Engineer: A histidine on a strand sits among the residues of this site, on a zinc-ribbon domain-containing protein from Sphingomonadales. The target sequence is: MSRYVDGIPVPTCVFEAAAWHQTVRIRCACGHTAFHDPHGLWWLCRCRHWDDGFRALVPRFYCTRCLASLRRKVRPASIDVAKASATIYLPMPPDRVWKSEIRRFRG

The binder is a nanobody, numbered sequentially rather than by an antibody scheme, and starts as: QLQLVESGGGLVQAGGSMRLSCAASGSISNYLMGWHRQAPGKQRELVAAIYDDYTSYDDSVKGRFTISRDNTKNTVYLQMNSLKVEDTAVYYCARAVHFAVDFDYWGQGTQVTVSS

The two are predicted to dock like this:
């Protein structure tokens, strides 16, 4: 589901981030931040049959820095898009699957 | 795909020391690395974790075990001192990404047997 700010679409899910070529940023209150390529993250959601909306994803993850420093699984504070380059690439969808999905979206 | 290979296990007398190694086929920088163990009839448990300079330990091993890593060799270590019979288990190395669902890559494990 997308929304608009000042007439500009803002991704609210991993698929839209991938479709619009935007990096997904995951942040913890502790300051730990990760920049994901959206395509691999989308494929994870698809394989797990998860709602890929950013709000729905928060409880699926924990901060690995907090696990290492505090031995606690702390959920991210936020998941959104950012202009920064991705540094985390999870396994990618098969090319055929991605092309089929993006074709339907762009229609 | 990343491969993790544990080594260094074996038989040791109670009170002894042992060092486990986990060699990764790719970079371990910027990932959480963890040592887990599974004793017979028990569930696998996280023993020690390291991310950057942050480390944490299960209460049962604090002060006896030390996790460390060498990013240039893509290797994680578990130094185990003052070993107890209760430490007998298969020890597994695992990796998790910055924000994780699970540990996503696991080694095949190395047996540690502590005799009294």
């Amino acid at each position: 589901m997308s929304r608009y700010v000042d007439g500009i679409p803002v991704p609210t899910c991993v698929f839209e981030a991938a479709a619009w070529h935007q990096t997904v940023r995951i942040r913890c209150a502790c300051g730990h931040t990760a920049f994901h390529d959206p395509h691999g993250l989308w494929w994870l959601c698809r394989c797990r049959h998860w709602d890929d909306g950013f709000r729905a994803l928060v409880p699926r993850f924990y901060c690995t820095r907090c696990l290492a420093s505090l031995r606690r699984k702390v959920r991210p504070a936020s998941i959104d898009v950012a202009k920064a380059s991705a540094t985390i690439y999870l396994p990618m969808p098969p090319d055929r699957v991605w092309k089929s999905e993006i074709r339907r979206f762009r229609g | 795909q990343l491969q993790l290979v544990e080594s260094g296990g074996g038989l040791v007398q109670a009170g002894g020391s042992m060092r486990l190694s986990c060699a990764a086929s790719g970079s371990i920088s910027n990932y959480l690395m963890g040592w887990h163990r599974q004793a017979p009839g028990k569930q696998r448990e996280l023993v020690a974790a390291i991310y950057d300079d942050y480390t944490s330990y299960d209460d049962s091993v604090k002060g006896r075990f030390t996790i460390s890593r060498d990013n240039t060799k893509n290797t994680v270590y578990l130094q185990m001192n003052s070993l107890k019979v209760e430490d007998t288990a298969v020890y597994y190395c695992a990796r998790a990404v910055h924000f994780a669902v699970d540990f996503d890559y696991w080694g095949q494990g190395t047996q540690v047997t502590v005799s009294s």

Analyst: Every structure and every effect on binding here is computed, not measured. Each mutant is compared with the parent sequence, meaning the best design so far.

Engineer: What does the binder edit Leu32 to Gln do to affinity?

Analyst: It lowers predicted affinity sharply. Leu32, in CDR1, rests against Thr64, Leu67 and Ala68 on a target helix. The mutant has no reliable pose, but a polar amide probably suits that largely nonpolar patch poorly.

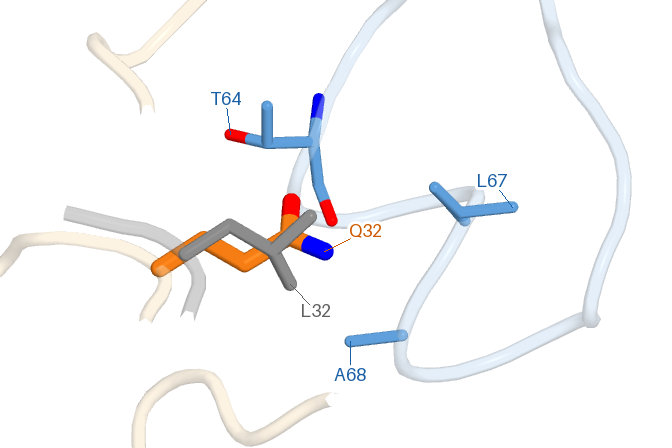
Leu32 to Gln, with the old side chain gray, the new one orange, and target Thr64, Leu67 and Ala68 blue. These views use one predicted model apiece and draw its polar contacts as dashes; some don't hold up in repeat predictions, and the text doesn't count them.

Engineer: Should Phe99 to Tyr count as a gain in binding?

Analyst: No, it is predicted to lose binding. Phe99, in CDR3, fills a target pocket that includes Ile26, Ala34, Phe61 and Pro76. Tyrosine stays there and hydrogen-bonds to the backbone of target Cys28 and His32, but binder residues 97 and 98 lose backbone bonds. Accommodating the hydroxyl may disturb the loop.

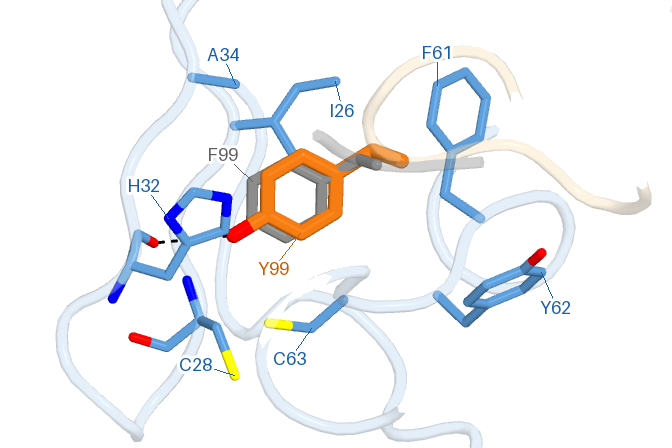
Phe99 to Tyr among target Ile26, Cys28, His32 and Phe61.

Engineer: Does Ala100 to Val reduce binding?

Analyst: Yes, predicted binding falls. Both residues pair backbones with target Tyr62. Valine also reaches target Thr64, which loses its bond to binder Val97, suggesting that the branched side chain crowds CDR3.

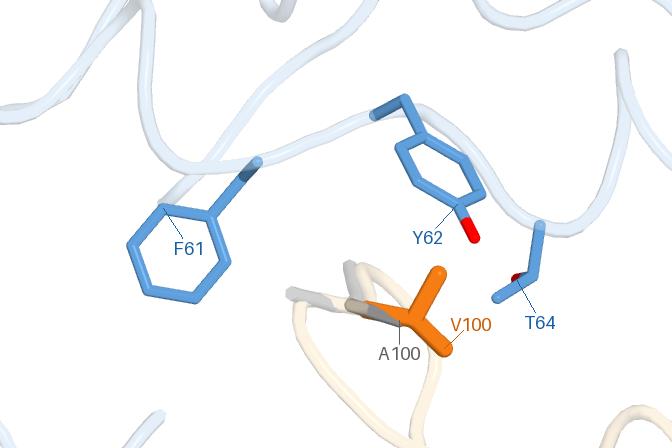
Ala100 to Val beside target Tyr62 and Thr64.

Engineer: Following His98 to Gly, how does the binder compare with the parent sequence?

Analyst: It is expected to bind comparably, and the edit is not kept. Glycine gives up the ring's contacts with target His32, Ala34 and Ile88 but retains backbone bonds to His32 and Thr64, so the ring looks dispensable.

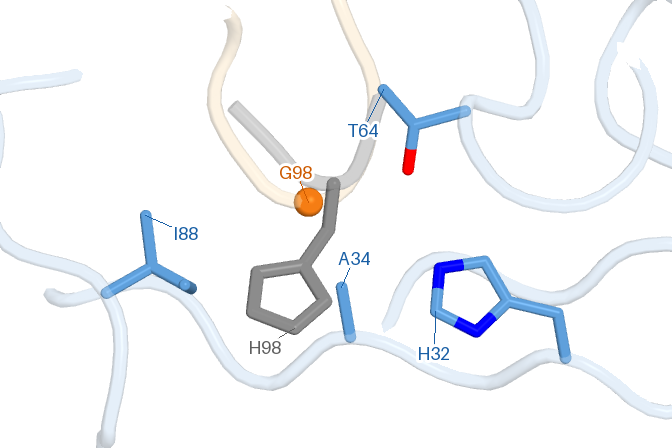
His98 to Gly near target His32, Ala34, Thr64 and Ile88.

Engineer: Where does the mutant with Val97 to Asp and His98 to Phe stand?

Analyst: Behind the parent sequence in predicted binding. Both positions lose their backbone bonds to target Thr64. The aspartate only grazes target Leu90, while the phenylalanine lies against His36, Ile88 and Leu90. The lost bonds may matter, but neither edit can be blamed alone.

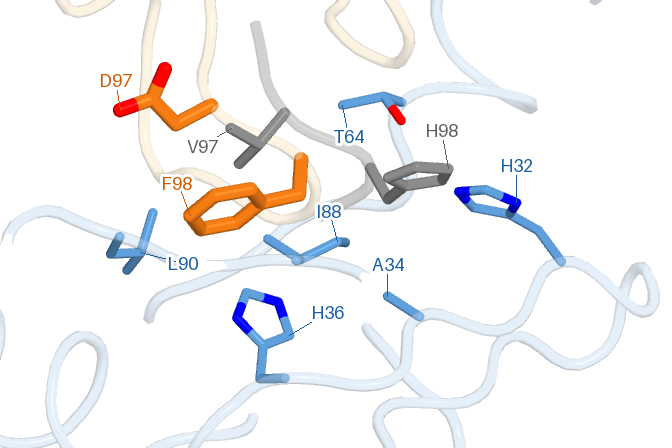
Val97 to Asp and His98 to Phe near target His36, Thr64 and Leu90.

Engineer: What do Phe99 to Leu and Val101 to Ile do to affinity?

Analyst: They lower predicted affinity greatly. In the parent sequence, Phe99 fills its pocket and Val101 meets target Trp50 and Phe61. Reshaping both may spoil the hydrophobic fit, though the mutant's contacts are too uncertain to say.

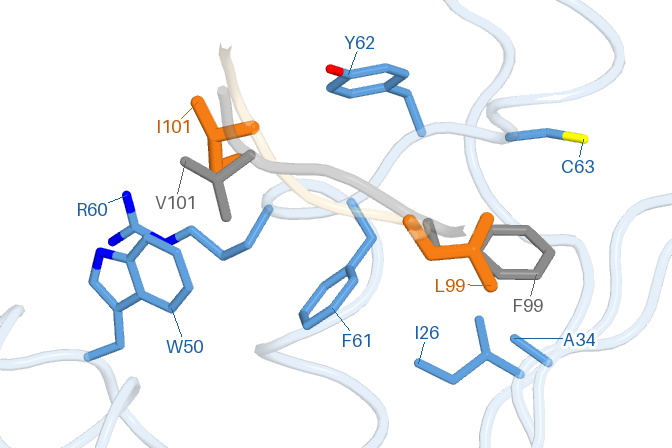
Phe99 to Leu and Val101 to Ile near target Ile26, Trp50 and Phe61.

Engineer: Is Tyr54 to Gln with Ala100 to Leu a gain-of-binding mutant?

Analyst: No, modelled binding drops. Tyr54, in CDR2, covers target Arg65, Ala68 and Ser69, and Ala100 sits against target Tyr62. With no dependable pose, the lost ring and the added bulk both remain possible causes.

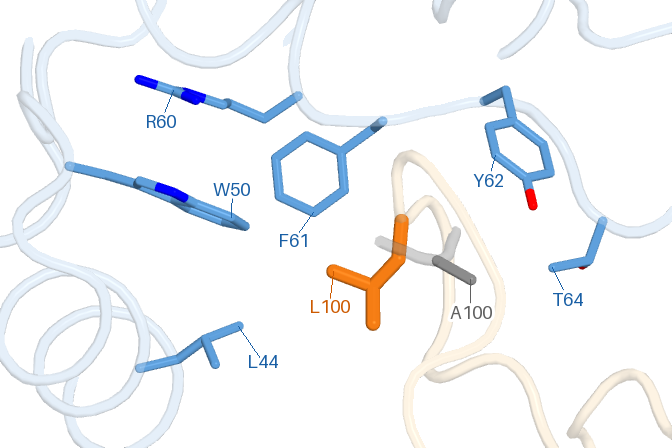
Ala100 to Leu near target Phe61, Tyr62 and Thr64.

Engineer: Does Val101 to Ile alone reduce binding?

Analyst: Yes, in the prediction. This CDR3 residue keeps target Trp50 but trades Phe61 for Leu44. Both side chains are hydrophobic, so shape is the likely difference.

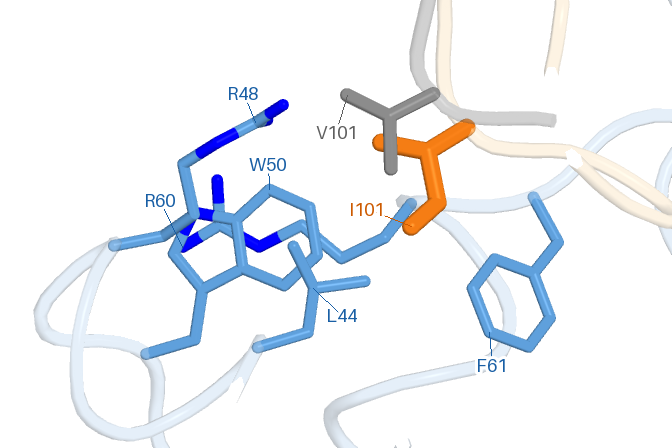
Val101 to Ile among target Leu44, Trp50 and Phe61.

Engineer: After Tyr51 to Lys, how does the binder compare?

Analyst: It is predicted to bind better and becomes the parent sequence. This CDR2 position keeps target His32 and Arg65 and adds Thr64, although binder His98 loses a backbone bond. The flexible lysine may fit more closely than a rigid ring; no salt bridge appears.

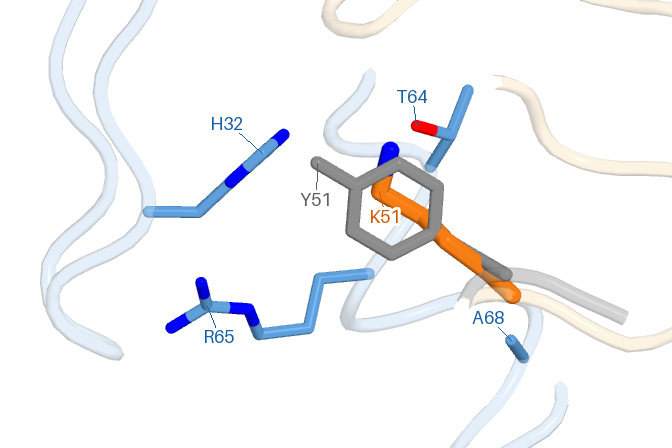
Tyr51 to Lys beside target His32, Thr64 and Arg65.

Engineer: Where does Lys51 to Leu with His98 to Ser stand?

Analyst: Behind the parent sequence in computed binding. Leucine keeps target Thr64 and Arg65 but misses His32. Serine makes backbone bonds without the histidine's packing. Both edits remove side-chain contact with target His32, a possible shared cost.

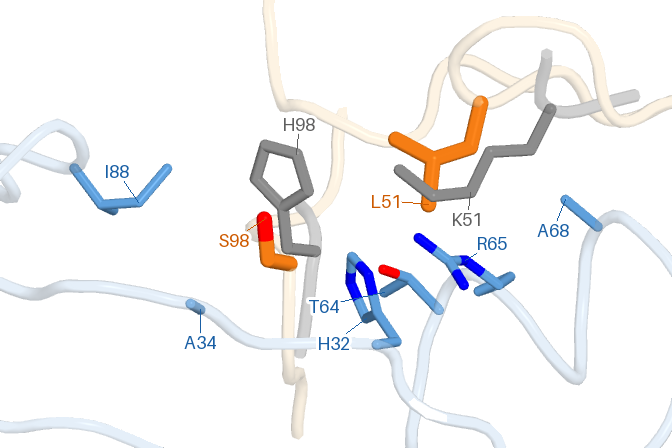
Lys51 to Leu and His98 to Ser near target His32, Thr64 and Arg65.

Engineer: What do Lys51 to Tyr and Thr55 to Tyr do to affinity?

Analyst: They lower predicted affinity. Position 51 loses target Thr64, while either residue at 55 only brushes target Ala68. Undoing the favorable lysine could be explanation enough.

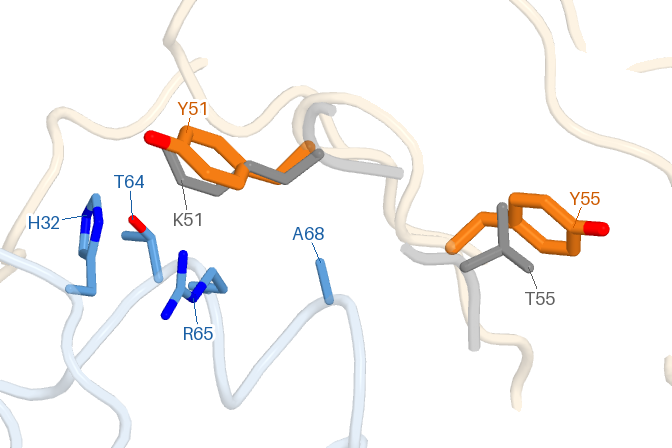
Lys51 to Tyr and Thr55 to Tyr near target Thr64 and Ala68.

Engineer: Should Ser56 to Asp with Ala96 to Tyr count as a gain?

Analyst: No, the predicted loss of binding is large. Ser56, in CDR2, hydrogen-bonds to the backbone of target Leu67 and Ala68, and Ala96, in CDR3, skims target Tyr62 and Thr64. The mutant cannot be placed reliably; charge at 56 or bulk at 96 could be responsible.

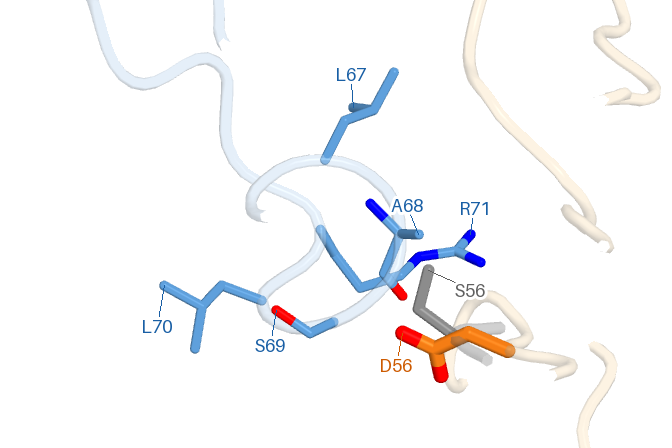
Ser56 to Asp beside target Leu67, Ala68 and Arg71.

Engineer: Does Asp58 to Gln with His98 to Ser reduce binding?

Analyst: No, predicted binding increases, and both edits enter the parent sequence. Gln58, in CDR2, still touches target Arg71 but gives up the salt bridge. Ser98 keeps backbone bonds to target Thor64 and contact with His32, while losing Ala34 and Ile88. These contacts do not explain the gain.

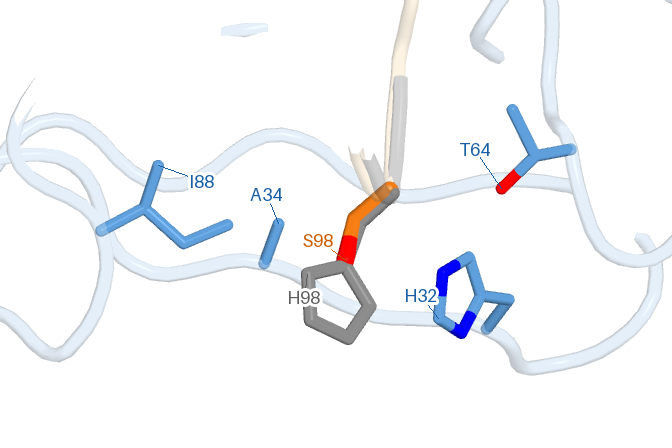
His98 to Ser beside target His32 and Thr64.

Engineer: Following Lys51 to Leu and Val97 to Thr, how does the binder compare?

Analyst: It is predicted to bind far worse. Leucine again loses target His32, while threonine keeps valine's backbone bond to target Thr64. So small a change in contacts leaves the size of the drop unexplained.

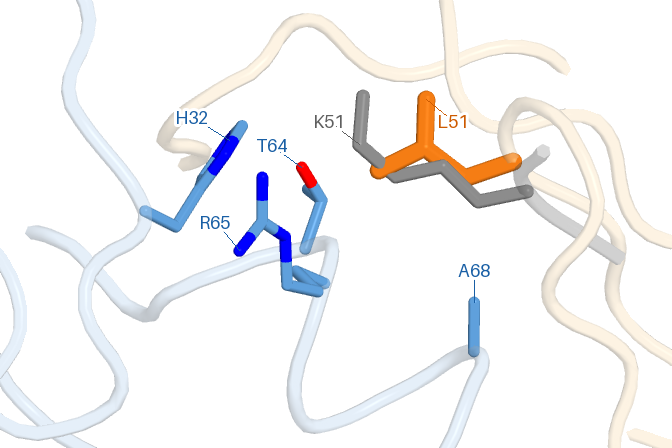
Lys51 to Leu beside target His32, Thr64 and Arg65.

Engineer: Where does Val97 to Ala with Phe103 to Trp stand?

Analyst: Ahead in predicted binding, so both CDR3 edits join the parent sequence. Ala97 keeps the backbone bond to target Thor64. Phe103 leans on target Leu67, whereas tryptophan hardly reaches it or Tyr62. Elsewhere, binder Tyr31 gains target Ile88, and binder Tyr31 and Arg95 bond to the backbone of target Tyr89, while some packing on target Arg71 and Phe61 goes. The benefit may come indirectly, through resettled loops.

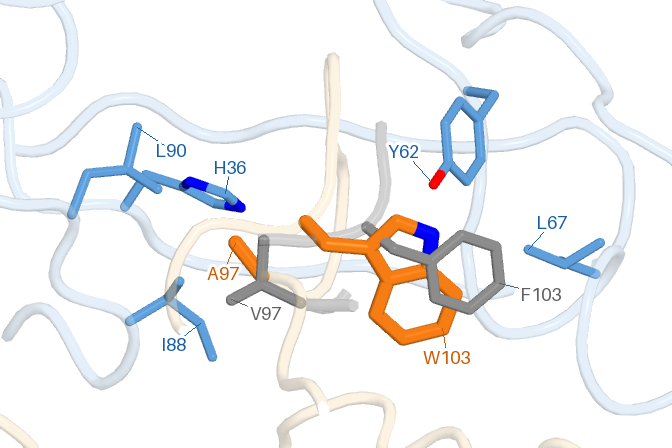
Val97 to Ala and Phe103 to Trp near target Tyr62, Leu67 and Ile88.

Engineer: What do Phe99 to Leu and Ala100 to Asp do to affinity?

Analyst: They lower computed affinity. Leucine loses the ring's pocket contacts and meets target Leu41, Leu44, Phe61 and Leu90. Aspartate shifts the backbone pairing from target Tyr62 to Arg60 and forms salt bridges with Lys73 and Arg75. Those apparently fail to compensate for the displaced loop.

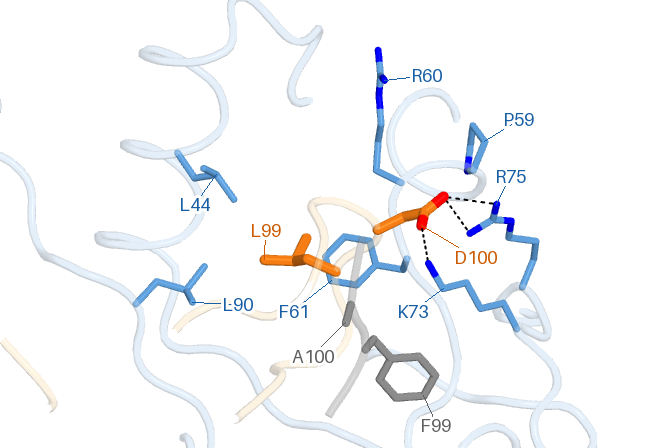
Phe99 to Leu and Ala100 to Asp near target Leu44, Arg60 and Lys73, with the old binder laid onto the new pose.

Engineer: Is Ser56 to Ile with Phe99 to Glu a gain-of-binding mutant?

Analyst: No, predicted binding falls steeply, and the pose changes. Residue 56 leaves target Leu67 and Ala68 for Tyr89. Residue 99 leaves the pocket for target Tyr62 and a salt bridge with Arg48. Burying a charge would probably be costly, and isoleucine lacks serine's hydroxyl, so either edit could contribute.

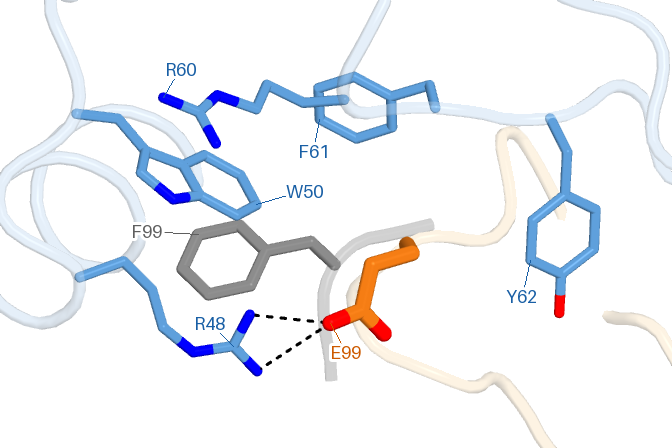
Phe99 to Glu near target Arg48 and Tyr62, with the old binder laid onto the new pose.

Engineer: Does Gln58 to Asp with Asp102 to Glu reduce binding?

Analyst: No, predicted binding holds, and the parent sequence stays. Glancing contacts become salt bridges, from Asp58 to target Arg71 and from Glu102, in CDR3, to target Arg48. Binder Thr55 loses a backbone bond to target Ala68. The charge pairs may only just repay the cost of shedding water.

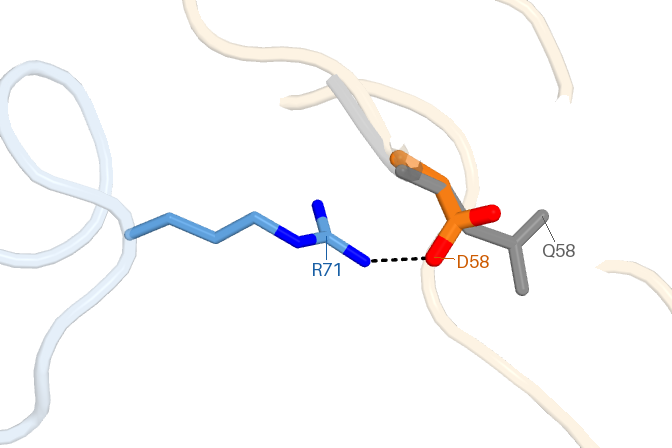
Gln58 to Asp beside target Arg71.

Engineer: After Asn30 to Ser and Gln58 to Asp, how does the binder compare?

Analyst: It is expected to bind comparably, and neither edit is kept. Position 30, in CDR1, stays at the fringe near target Ile88. Asp58 again bridges to target Arg71, and binder Thr55 again loses its backbone bond, so the changes may offset each other.

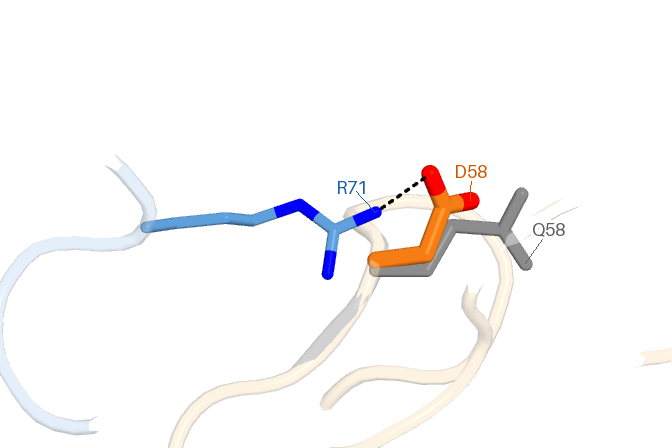
Gln58 to Asp next to target Arg71.

Engineer: Which design is best overall?

Analyst: The one carrying Tyr51 to Lys, Asp58 to Gln, Val97 to Ala, His98 to Ser and Phe103 to Trp, which is predicted to bind far better than the start. Its sequence is: QLQLVESGGGLVQAGGSMRLSCAASGSISNYLMGWHRQAPGKQRELVAAIKDDYTSYQDSVKGRFTISRDNTKNTVYLQMNSLKVEDTAVYYCARAASFAVDWDYWGQGTQVTVSS

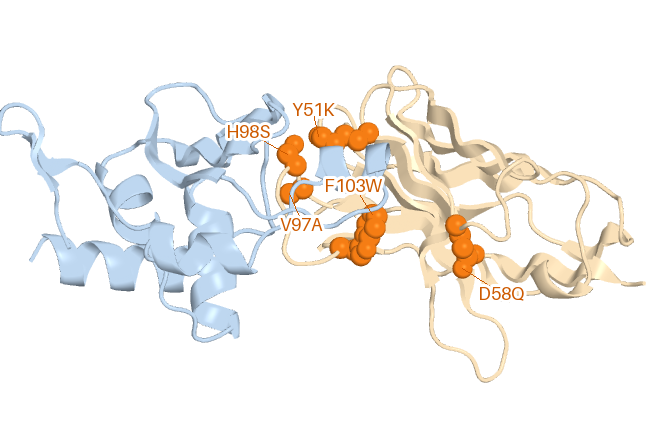
The whole final complex, with the target pale blue, the binder pale orange, and side chains that differ from the start as orange spheres.

Engineer: What does this target want from a binder?

Analyst: The predictions favor a CDR3 with Phe99 in the pocket by target Ile26 and Ala34, a small Ala100 paired with target Tyr62, and Val101 against target Trp50. Binder positions 97 and 98 hold target Thr64 through their backbones, and small side chains suffice there, although Ala97 and Ser98 improve the design only as tested alongside Trp103 and Gln58, respectively.

Along the target helix, they favor hydrophobic Leu32 and long, flexible Lys51 on the binder. Aromatic Tyr54 and small, hydrogen-bonding Ser56 also look worth keeping, on the weaker evidence of paired edits.

They disfavor a polar amide at binder position 32, extra bulk at 100 or 101, and each replacement tried for Phe99. Added salt bridges bring no predicted gain in any of these mutants.